The binder covers a patch of the DRTGG domain-containing protein from Lentisphaerota where helices present hydrophobic side chains beside an acidic loop. It is a minibinder of 69 residues that meets this surface with two helices of its own.

Target sequence: MMTVGDVVEALNGELVCGADQLDRTVNGFAASDLLSDVLAVDQDDFALLTGLTNAQVVRTADITGACCIVIVRNKQPQQPASALAQAMGIPIILCPYSMFEACSRLSHFTESKDDTASRAANPSGTRTDVPDQSARGNDD

Starting binder sequence: STPEEDVRMFRYMFAVLVALMNALLDRGDPGDRPRIQRLLRRLEKAEEYLGDDIDEEAKRRAREVRARV

The predicted pose of the binder on its target:
Amino acid sequence: MMTVGDVVEALNGELVCGADQLDRTVNGFAASDLLSDVLAVDQDDFALLTGLTNAQVVRTADITGACCIVIVRNKQPQQPASALAQAMGIPIILCPYSMFEACSRLSHFTESKDDTASRAANPSGTRTDVPDQSARGNDD
Amino acid sequence: STPEEDVRMFRYMFAVLVALMNALLDRGDPGDRPRIQRLLRRLEKAEEYLGDDIDEEAKRRAREVRARV
Repeated sequence: MMTVGDVVEALNGELVCGADQLDRTVNGFAASDLLSDVLAVDQDDFALLTGLTNAQVVRTADITGACCIVIVRNKQPQQPASALAQAMGIPIILCPYSMFEACSRLSHFTESKDDTASRAANPSGTRTDVPDQSARGNDD
Repeated sequence: STPEEDVRMFRYMFAVLVALMNALLDRGDPGDRPRIQRLLRRLEKAEEYLGDDIDEEAKRRAREVRARV
């Protein structure tokens, strides 16, 4: 079982807001820079990985029930995005990695916690499940 | 983004949600019911964001898709 705090750890991330939500359960991941794809994610309480930095990302996270937002490639959220996420109680995590590397690290981390090797094809579109990769805490 | 850009994006998102729901309903797979219900909740939340900015055609389409659910 993965939490928002585990996402921060797995990604060597910086938490911008939502520190009171670190124990919140993460039930999956969606990685997209296309907000219409996020609308179709067939799960609630997913972590949203994106390179977008505007308030529209935060509003989309709220509409879809995302549990946190991960902004990749050391990008900084615009101040209105940070303010809105704080007001809505949605954590924002800054991550130095590209989207592909962030997904890889999250998959590695979850396999390490589960201590099982389960393989799932990366389906086209958004992902609502924990990525299937072998993960160890070697990069902490 | 400007307030006008935000309204335009939410109108687009609203239309996307309606289209997704209709596509699943047209397919007629009973296994899609939980997915359709999730999209309905998202549509209702998008409606809250738009408030009075929802035009009459969009309201009509939302009523039509709700009646299909």

The binder's first helix lies over target Leu35, Ser36, Leu39 and Gln56, while its second runs past the target loop at Val41 to Asp44 and on to Asp62 and Ile63. All structures here are computed predictions, and every outcome is calculated from their interfaces rather than measured. Each mutant is compared with its parent, the best design so far.

Problem. Binder Phe10, in the first helix, rests against target Arg59 and Ile63. What does Phe10Glu do?

Solution. It is predicted to destabilize the complex severely, and the mutant cannot be placed reliably on the target. Although glutamate could in principle pair with Arg59, it probably makes a poor substitute for a ring that covers Ile63 and the arginine's hydrocarbon stem.

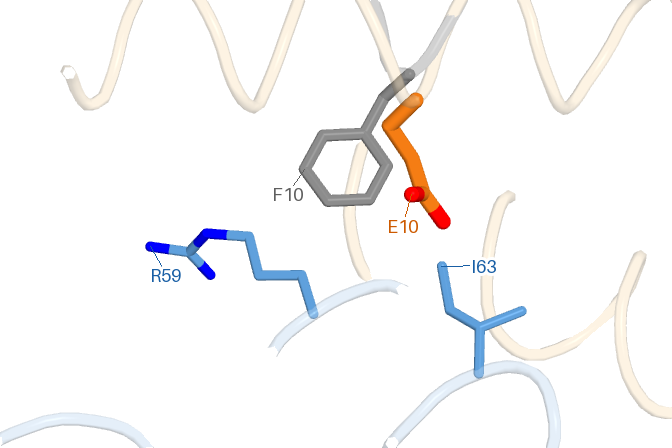
Phe10Glu is laid onto the parent's pose, with the old side chain gray, the new one orange, and target Arg59 and Ile63 blue. Dashes in these pictures mark polar contacts in a single prediction; a bond that most other predictions lack is treated as absent in the text.

Problem. Binder Gln37, in the second helix, has no lasting contact with the target. How does Gln37Glu fare?

Solution. Predicted binding is about the same, and the parent stays. The glutamate finds no partner either, which may be why its charge is tolerated. Elsewhere, binder Asp6 gains a salt bridge to target Arg59, with no evident benefit.

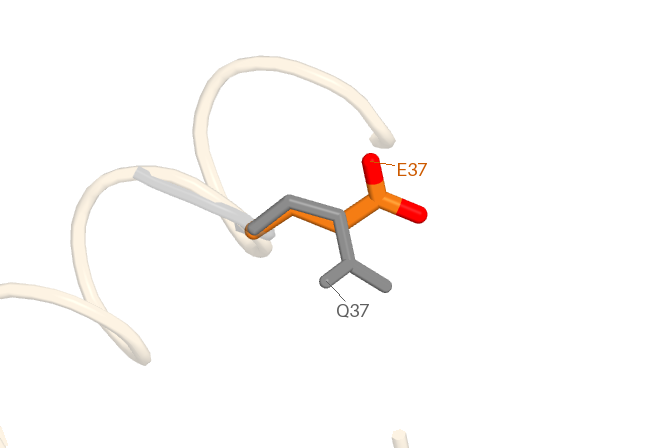
Gln37Glu is shown with no target residue near enough to draw.

Problem. Binder Arg42, in the second helix, hydrogen-bonds to the backbone of target Leu39, Val41, Gln43 and Thr64. It also forms a salt bridge with target Asp44 and lies against Ile63 and Thr64. What follows from Arg42Lys?

Solution. The mutant is predicted to bind more weakly. Lysine keeps the packing and the bonds to target Leu39 and Val41, but loses the other two and the salt bridge. Binder Arg38 also loses its bridge to target Asp44. A single amino group apparently cannot serve as many partners as arginine's broad guanidinium group.

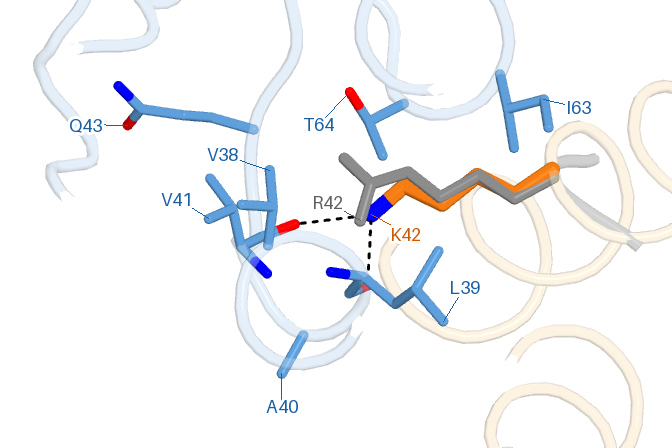
Arg42Lys is shown with target residues including Leu39, Val41, Gln43 and Thr64.

Problem. The binder's own Leu39, in the second helix, only grazes the target's Leu39. What is the effect of Leu39Trp?

Solution. This mutation is expected to hurt. Tryptophan reaches target Ala40 and binder Arg35 gains a salt bridge to target Asp42, but binder Val16 loses touch with target Ser36. The bulky ring may shift how the helices sit, though the contacts give no clear explanation.

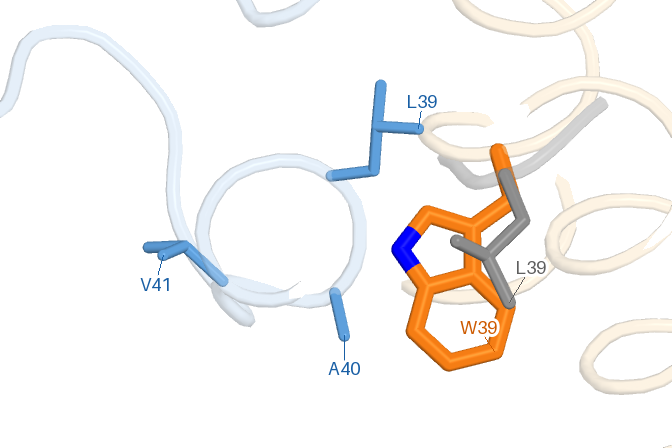
Binder Leu39Trp appears beside target Leu39, Ala40 and Val41.

Problem. Binder Arg38, in the second helix, leans on target Asp42 and Gln43 and forms salt bridges with both Asp42 and Asp44. How does Arg38Lys compare?

Solution. By the model, it is less likely to bind. Lysine still lies along target Asp42 and Gln43 but makes neither salt bridge, and a new one between binder Asp6 and target Arg59 does not compensate. Spanning both aspartates probably takes arginine's reach and forked tip.

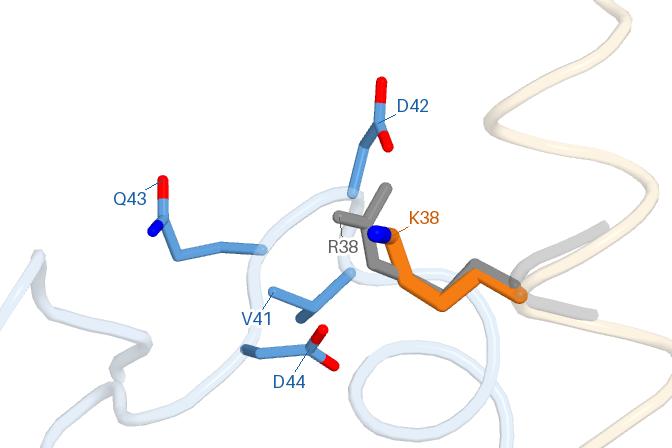
Arg38Lys is drawn with target Val41, Asp42, Gln43 and Asp44.

Problem. Binder Tyr12, in the first helix, sits against target Ser36. What happens with Tyr12His?

Solution. The predicted stability of the complex hardly changes, and the parent is kept. The smaller ring only brushes target Ser36, suggesting that close packing here contributes little.

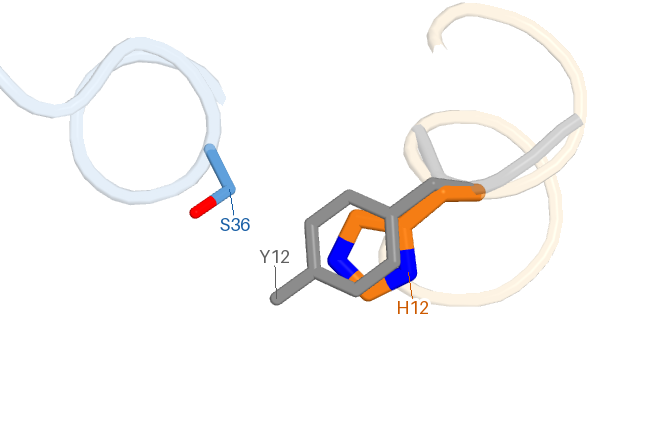
Tyr12His is shown next to target Ser36.

Problem. Binder Arg42 combines polar bonds to the target backbone and Asp44 with packing against target Ile63 and Thr64. What does Arg42Ile do?

Solution. The mutant is predicted to bind far more weakly. Isoleucine retains the packing but none of the polar bonds. Salt bridges from binder Arg38 to target Asp42 and from binder Lys45 to target Asp62 also vanish, and a few new contacts elsewhere do not make up the loss. The likely cost is that target backbone carbonyls are left facing a side chain with no hydrogen bond to offer.

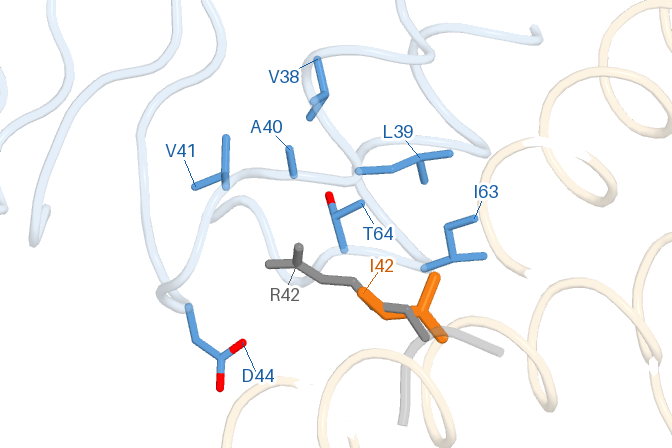
Arg42Ile appears among target residues including Leu39, Val41, Asp44, Ile63 and Thr64.

Problem. Binder Met9, in the first helix, touches target Gln56. How does Met9Phe fare?

Solution. It is predicted to stabilize the complex, and this mutant becomes the parent. Phenylalanine keeps the contact with target Gln56 and adds Leu35, while binder Met13 picks up target Ser36. The broad, rigid ring probably buries more of the hydrophobic surface than flexible methionine does.

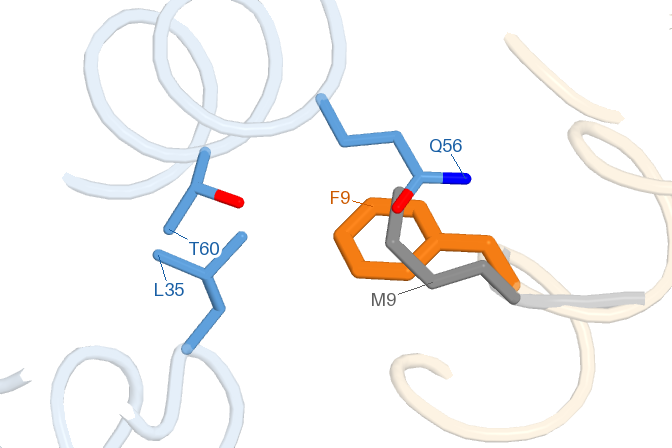
Met9Phe is drawn with target Leu35, Gln56 and Thr60.

Problem. Binder Arg11, in the first helix, has no regular partner on the target. What is the effect of Arg11Ala?

Solution. It is expected to neither help nor hurt, and is not carried forward. Alanine also stays clear of the target, so this arginine's charge seems dispensable to the interface.

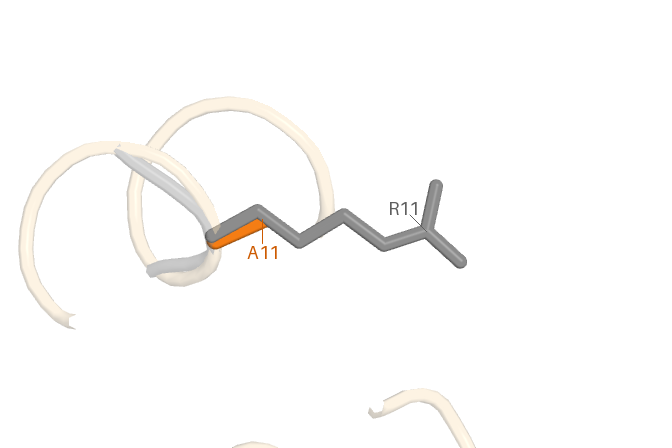
Arg11Ala is shown without target residues, as none lies close enough.

Problem. In the Phe9 parent, binder Arg38 still pairs with target Asp42 and Asp44 and rests on Gln43. What follows from Arg38Thr?

Solution. Weaker binding is predicted. Threonine makes only glancing contact with target Val41 and Asp44, and both salt bridges disappear. A short, neutral side chain seems unable to hold the acidic loop.

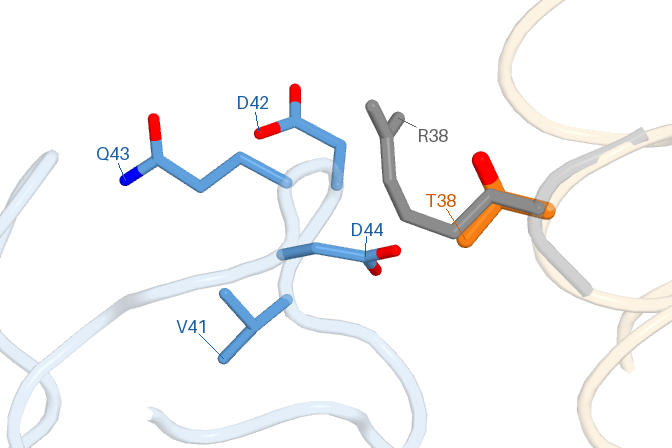
Arg38Thr appears with target Val41, Asp42, Gln43 and Asp44.

Problem. Binder Arg35, early in the second helix, lies against target Asp42. How does Arg35Pro compare?

Solution. By the model, the mutant is about as likely to bind as the parent, which stays. Proline scarcely reaches target Asp42, so that contact appears to be minor. Proline is often tolerated near the start of a helix, which may apply here.

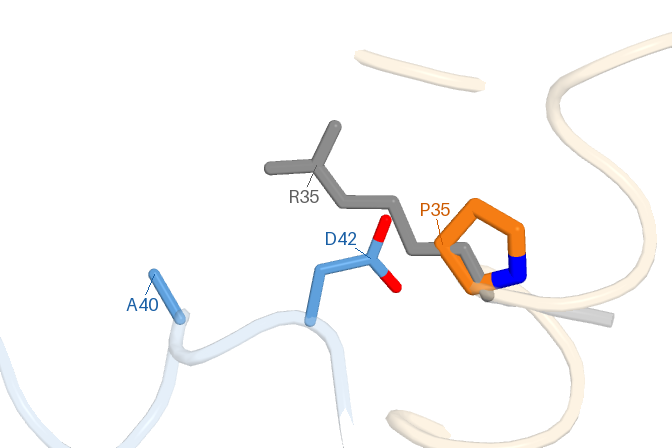
Arg35Pro is shown near target Ala40 and Asp42.

Problem. Binder Leu17, in the first helix, meets target Leu39. What happens with Leu17Ile?

Solution. Predicted binding is essentially unchanged, so leucine remains. Isoleucine meets target Leu39 as well, and either isomer seems to supply the hydrophobic surface needed.

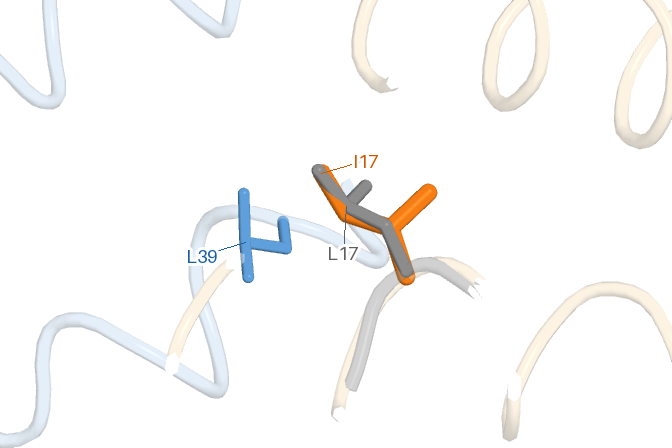
Leu17Ile is drawn beside target Leu39.

Problem. The side chain of binder Arg38 extends along target Asp42 and Gln43 and bridges to both loop aspartates. What does Arg38Gly do?

Solution. It is predicted to destabilize the complex. Glycine keeps no consistent contact with the target, and binder Met13 loses target Ser36, although binder Arg35 gains a hydrogen bond to the backbone of target Ala40. Glycine may loosen the helix, but the lost salt bridges, shared with the lysine and threonine mutants, are the simpler explanation.

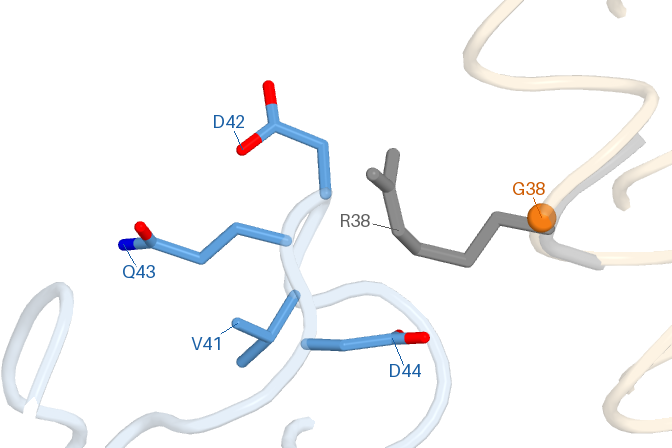
Arg38Gly is shown with target Val41, Asp42, Gln43 and Asp44.

Problem. Binder Ala46, in the second helix, just skims target Ile63. What is the effect of Ala46Val?

Solution. The mutant is predicted to bind more tightly and becomes the parent, now carrying Met9Phe/Ala46Val. Valine settles against target Ile63 with no other change in contacts. Its two extra methyl groups probably fill a small gap beside that hydrophobic residue.

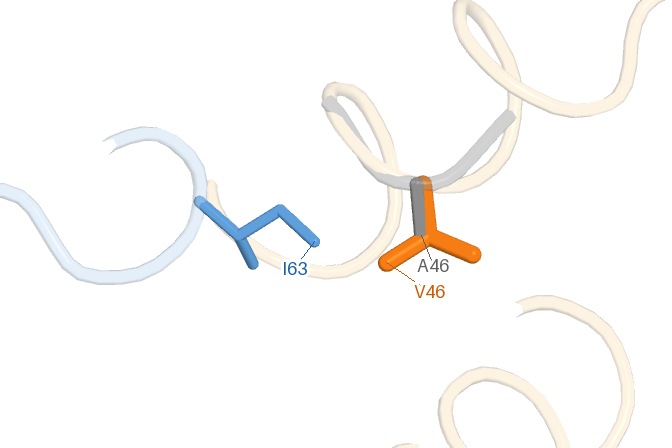
Ala46Val appears next to target Ile63.

Problem. Binder Glu44, in the second helix, makes no sustained contact with the target. How does Glu44Gly fare?

Solution. The mutation is expected to be neutral and is not kept. Glycine makes no contact either, which likely explains the result. Any cost to the binder's own folding might go unseen in a comparison of interfaces.

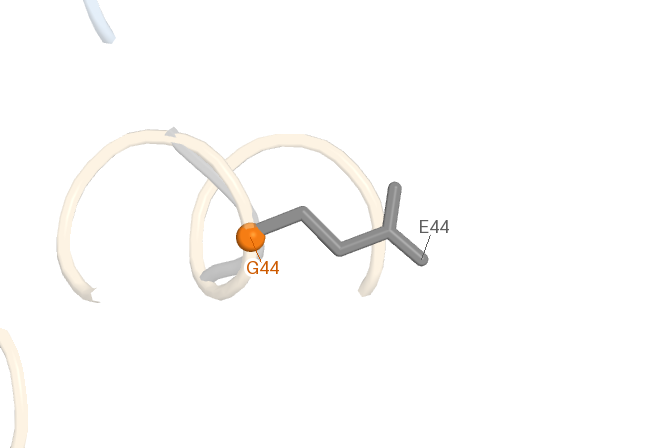
Glu44Gly is shown with no target residue in drawing range.

Problem. Binder Val16, in the first helix, nestles against target Ser36 and Leu39. What follows from Val16Leu?

Solution. By the model, this mutant is less likely to bind. Leucine touches the same two target residues, so the contacts do not explain the difference. One possibility is that the longer side chain crowds a space that valine already fills.

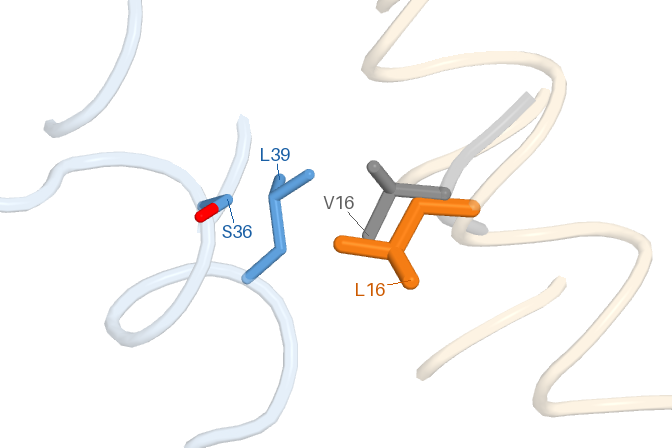
Val16Leu is drawn with target Ser36 and Leu39.

Problem. Binder Tyr49, in the second helix, lies across target Arg59 and Ile63 and hydrogen-bonds to target Asp62. What happens with Tyr49Glu?

Solution. Little change in binding is predicted, and the parent stays. The ring's contacts are gone, glutamate sits near the like charge of target Asp62, and binder Lys45 loses its salt bridge to that residue. Meanwhile binder Met13 trades target Leu35 for Thr60 and Ile63. This repacking might offset the losses, but the contacts alone would suggest a poorer result.

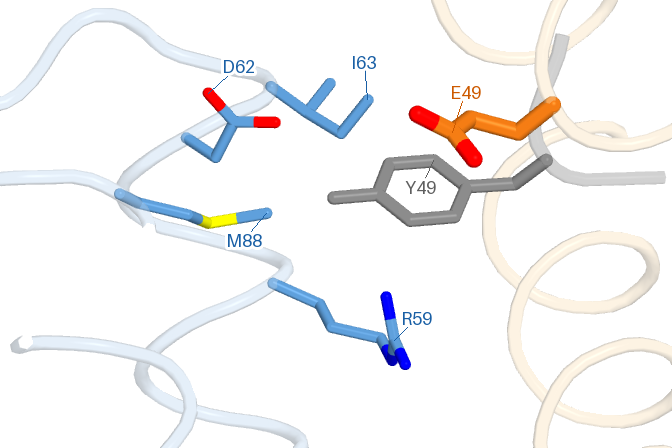
Tyr49Glu appears with target Arg59, Asp62, Ile63 and Met88.

Problem. In the Met9Phe/Ala46Val parent, binder Arg42 retains its bonds to the target backbone and Asp44, along with its packing against Ile63 and Thr64. How does Arg42Leu compare?

Solution. It is expected to hurt. Leucine preserves only the packing, and binder Arg35, Arg38 and Arg41 each lose a salt bridge to the acidic loop. Binder Arg38 does take over hydrogen bonds to the backbone of target Val41, Gln43 and Thr64. That may be why the penalty is smaller than with isoleucine, although the two mutants also have different parents.

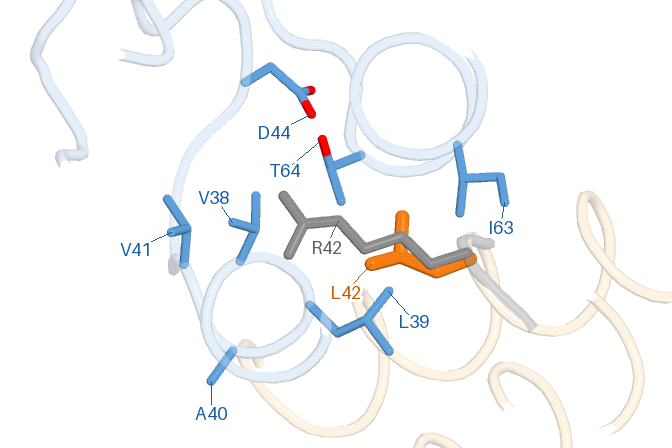
Arg42Leu is shown among target residues including Leu39, Val41, Asp44, Ile63 and Thr64.

The best design overall is Met9Phe/Ala46Val. By the model, it is far more likely to bind than the starting binder, and its interface is predicted with confidence.

Final binder sequence: STPEEDVRFFRYMFAVLVALMNALLDRGDPGDRPRIQRLLRRLEKVEEYLGDDIDEEAKRRAREVRARV

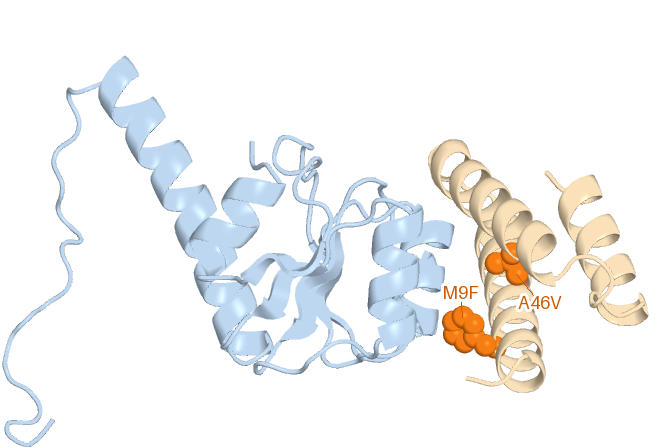
The whole final complex shows the target in pale blue and the binder in pale orange, with the Met9Phe/Ala46Val side chains as orange spheres.

Against this target, the predictions favor a binder that holds the acidic loop with arginines and covers the neighboring helices with well-fitted hydrophobic side chains. Arginine suits binder position 42, where it bonds to the target backbone and Asp44, and position 38, where it spans target Asp42 and Asp44. Even lysine falls short at both.

On the hydrophobic surface, they favor phenylalanine at binder position 10 over target Arg59 and Ile63, phenylalanine at 9 reaching target Leu35, and valine at 46 against target Ile63. Target Leu39 is served by a compact valine at binder position 16 and by leucine or isoleucine at 17. Binder positions 11, 12, 35, 37, 44 and 49 each tolerate the one substitution tried. The changes to avoid, by the model, are replacing Arg38 or Arg42, putting an acid at binder position 10, and adding bulk such as leucine at 16 or tryptophan at 39.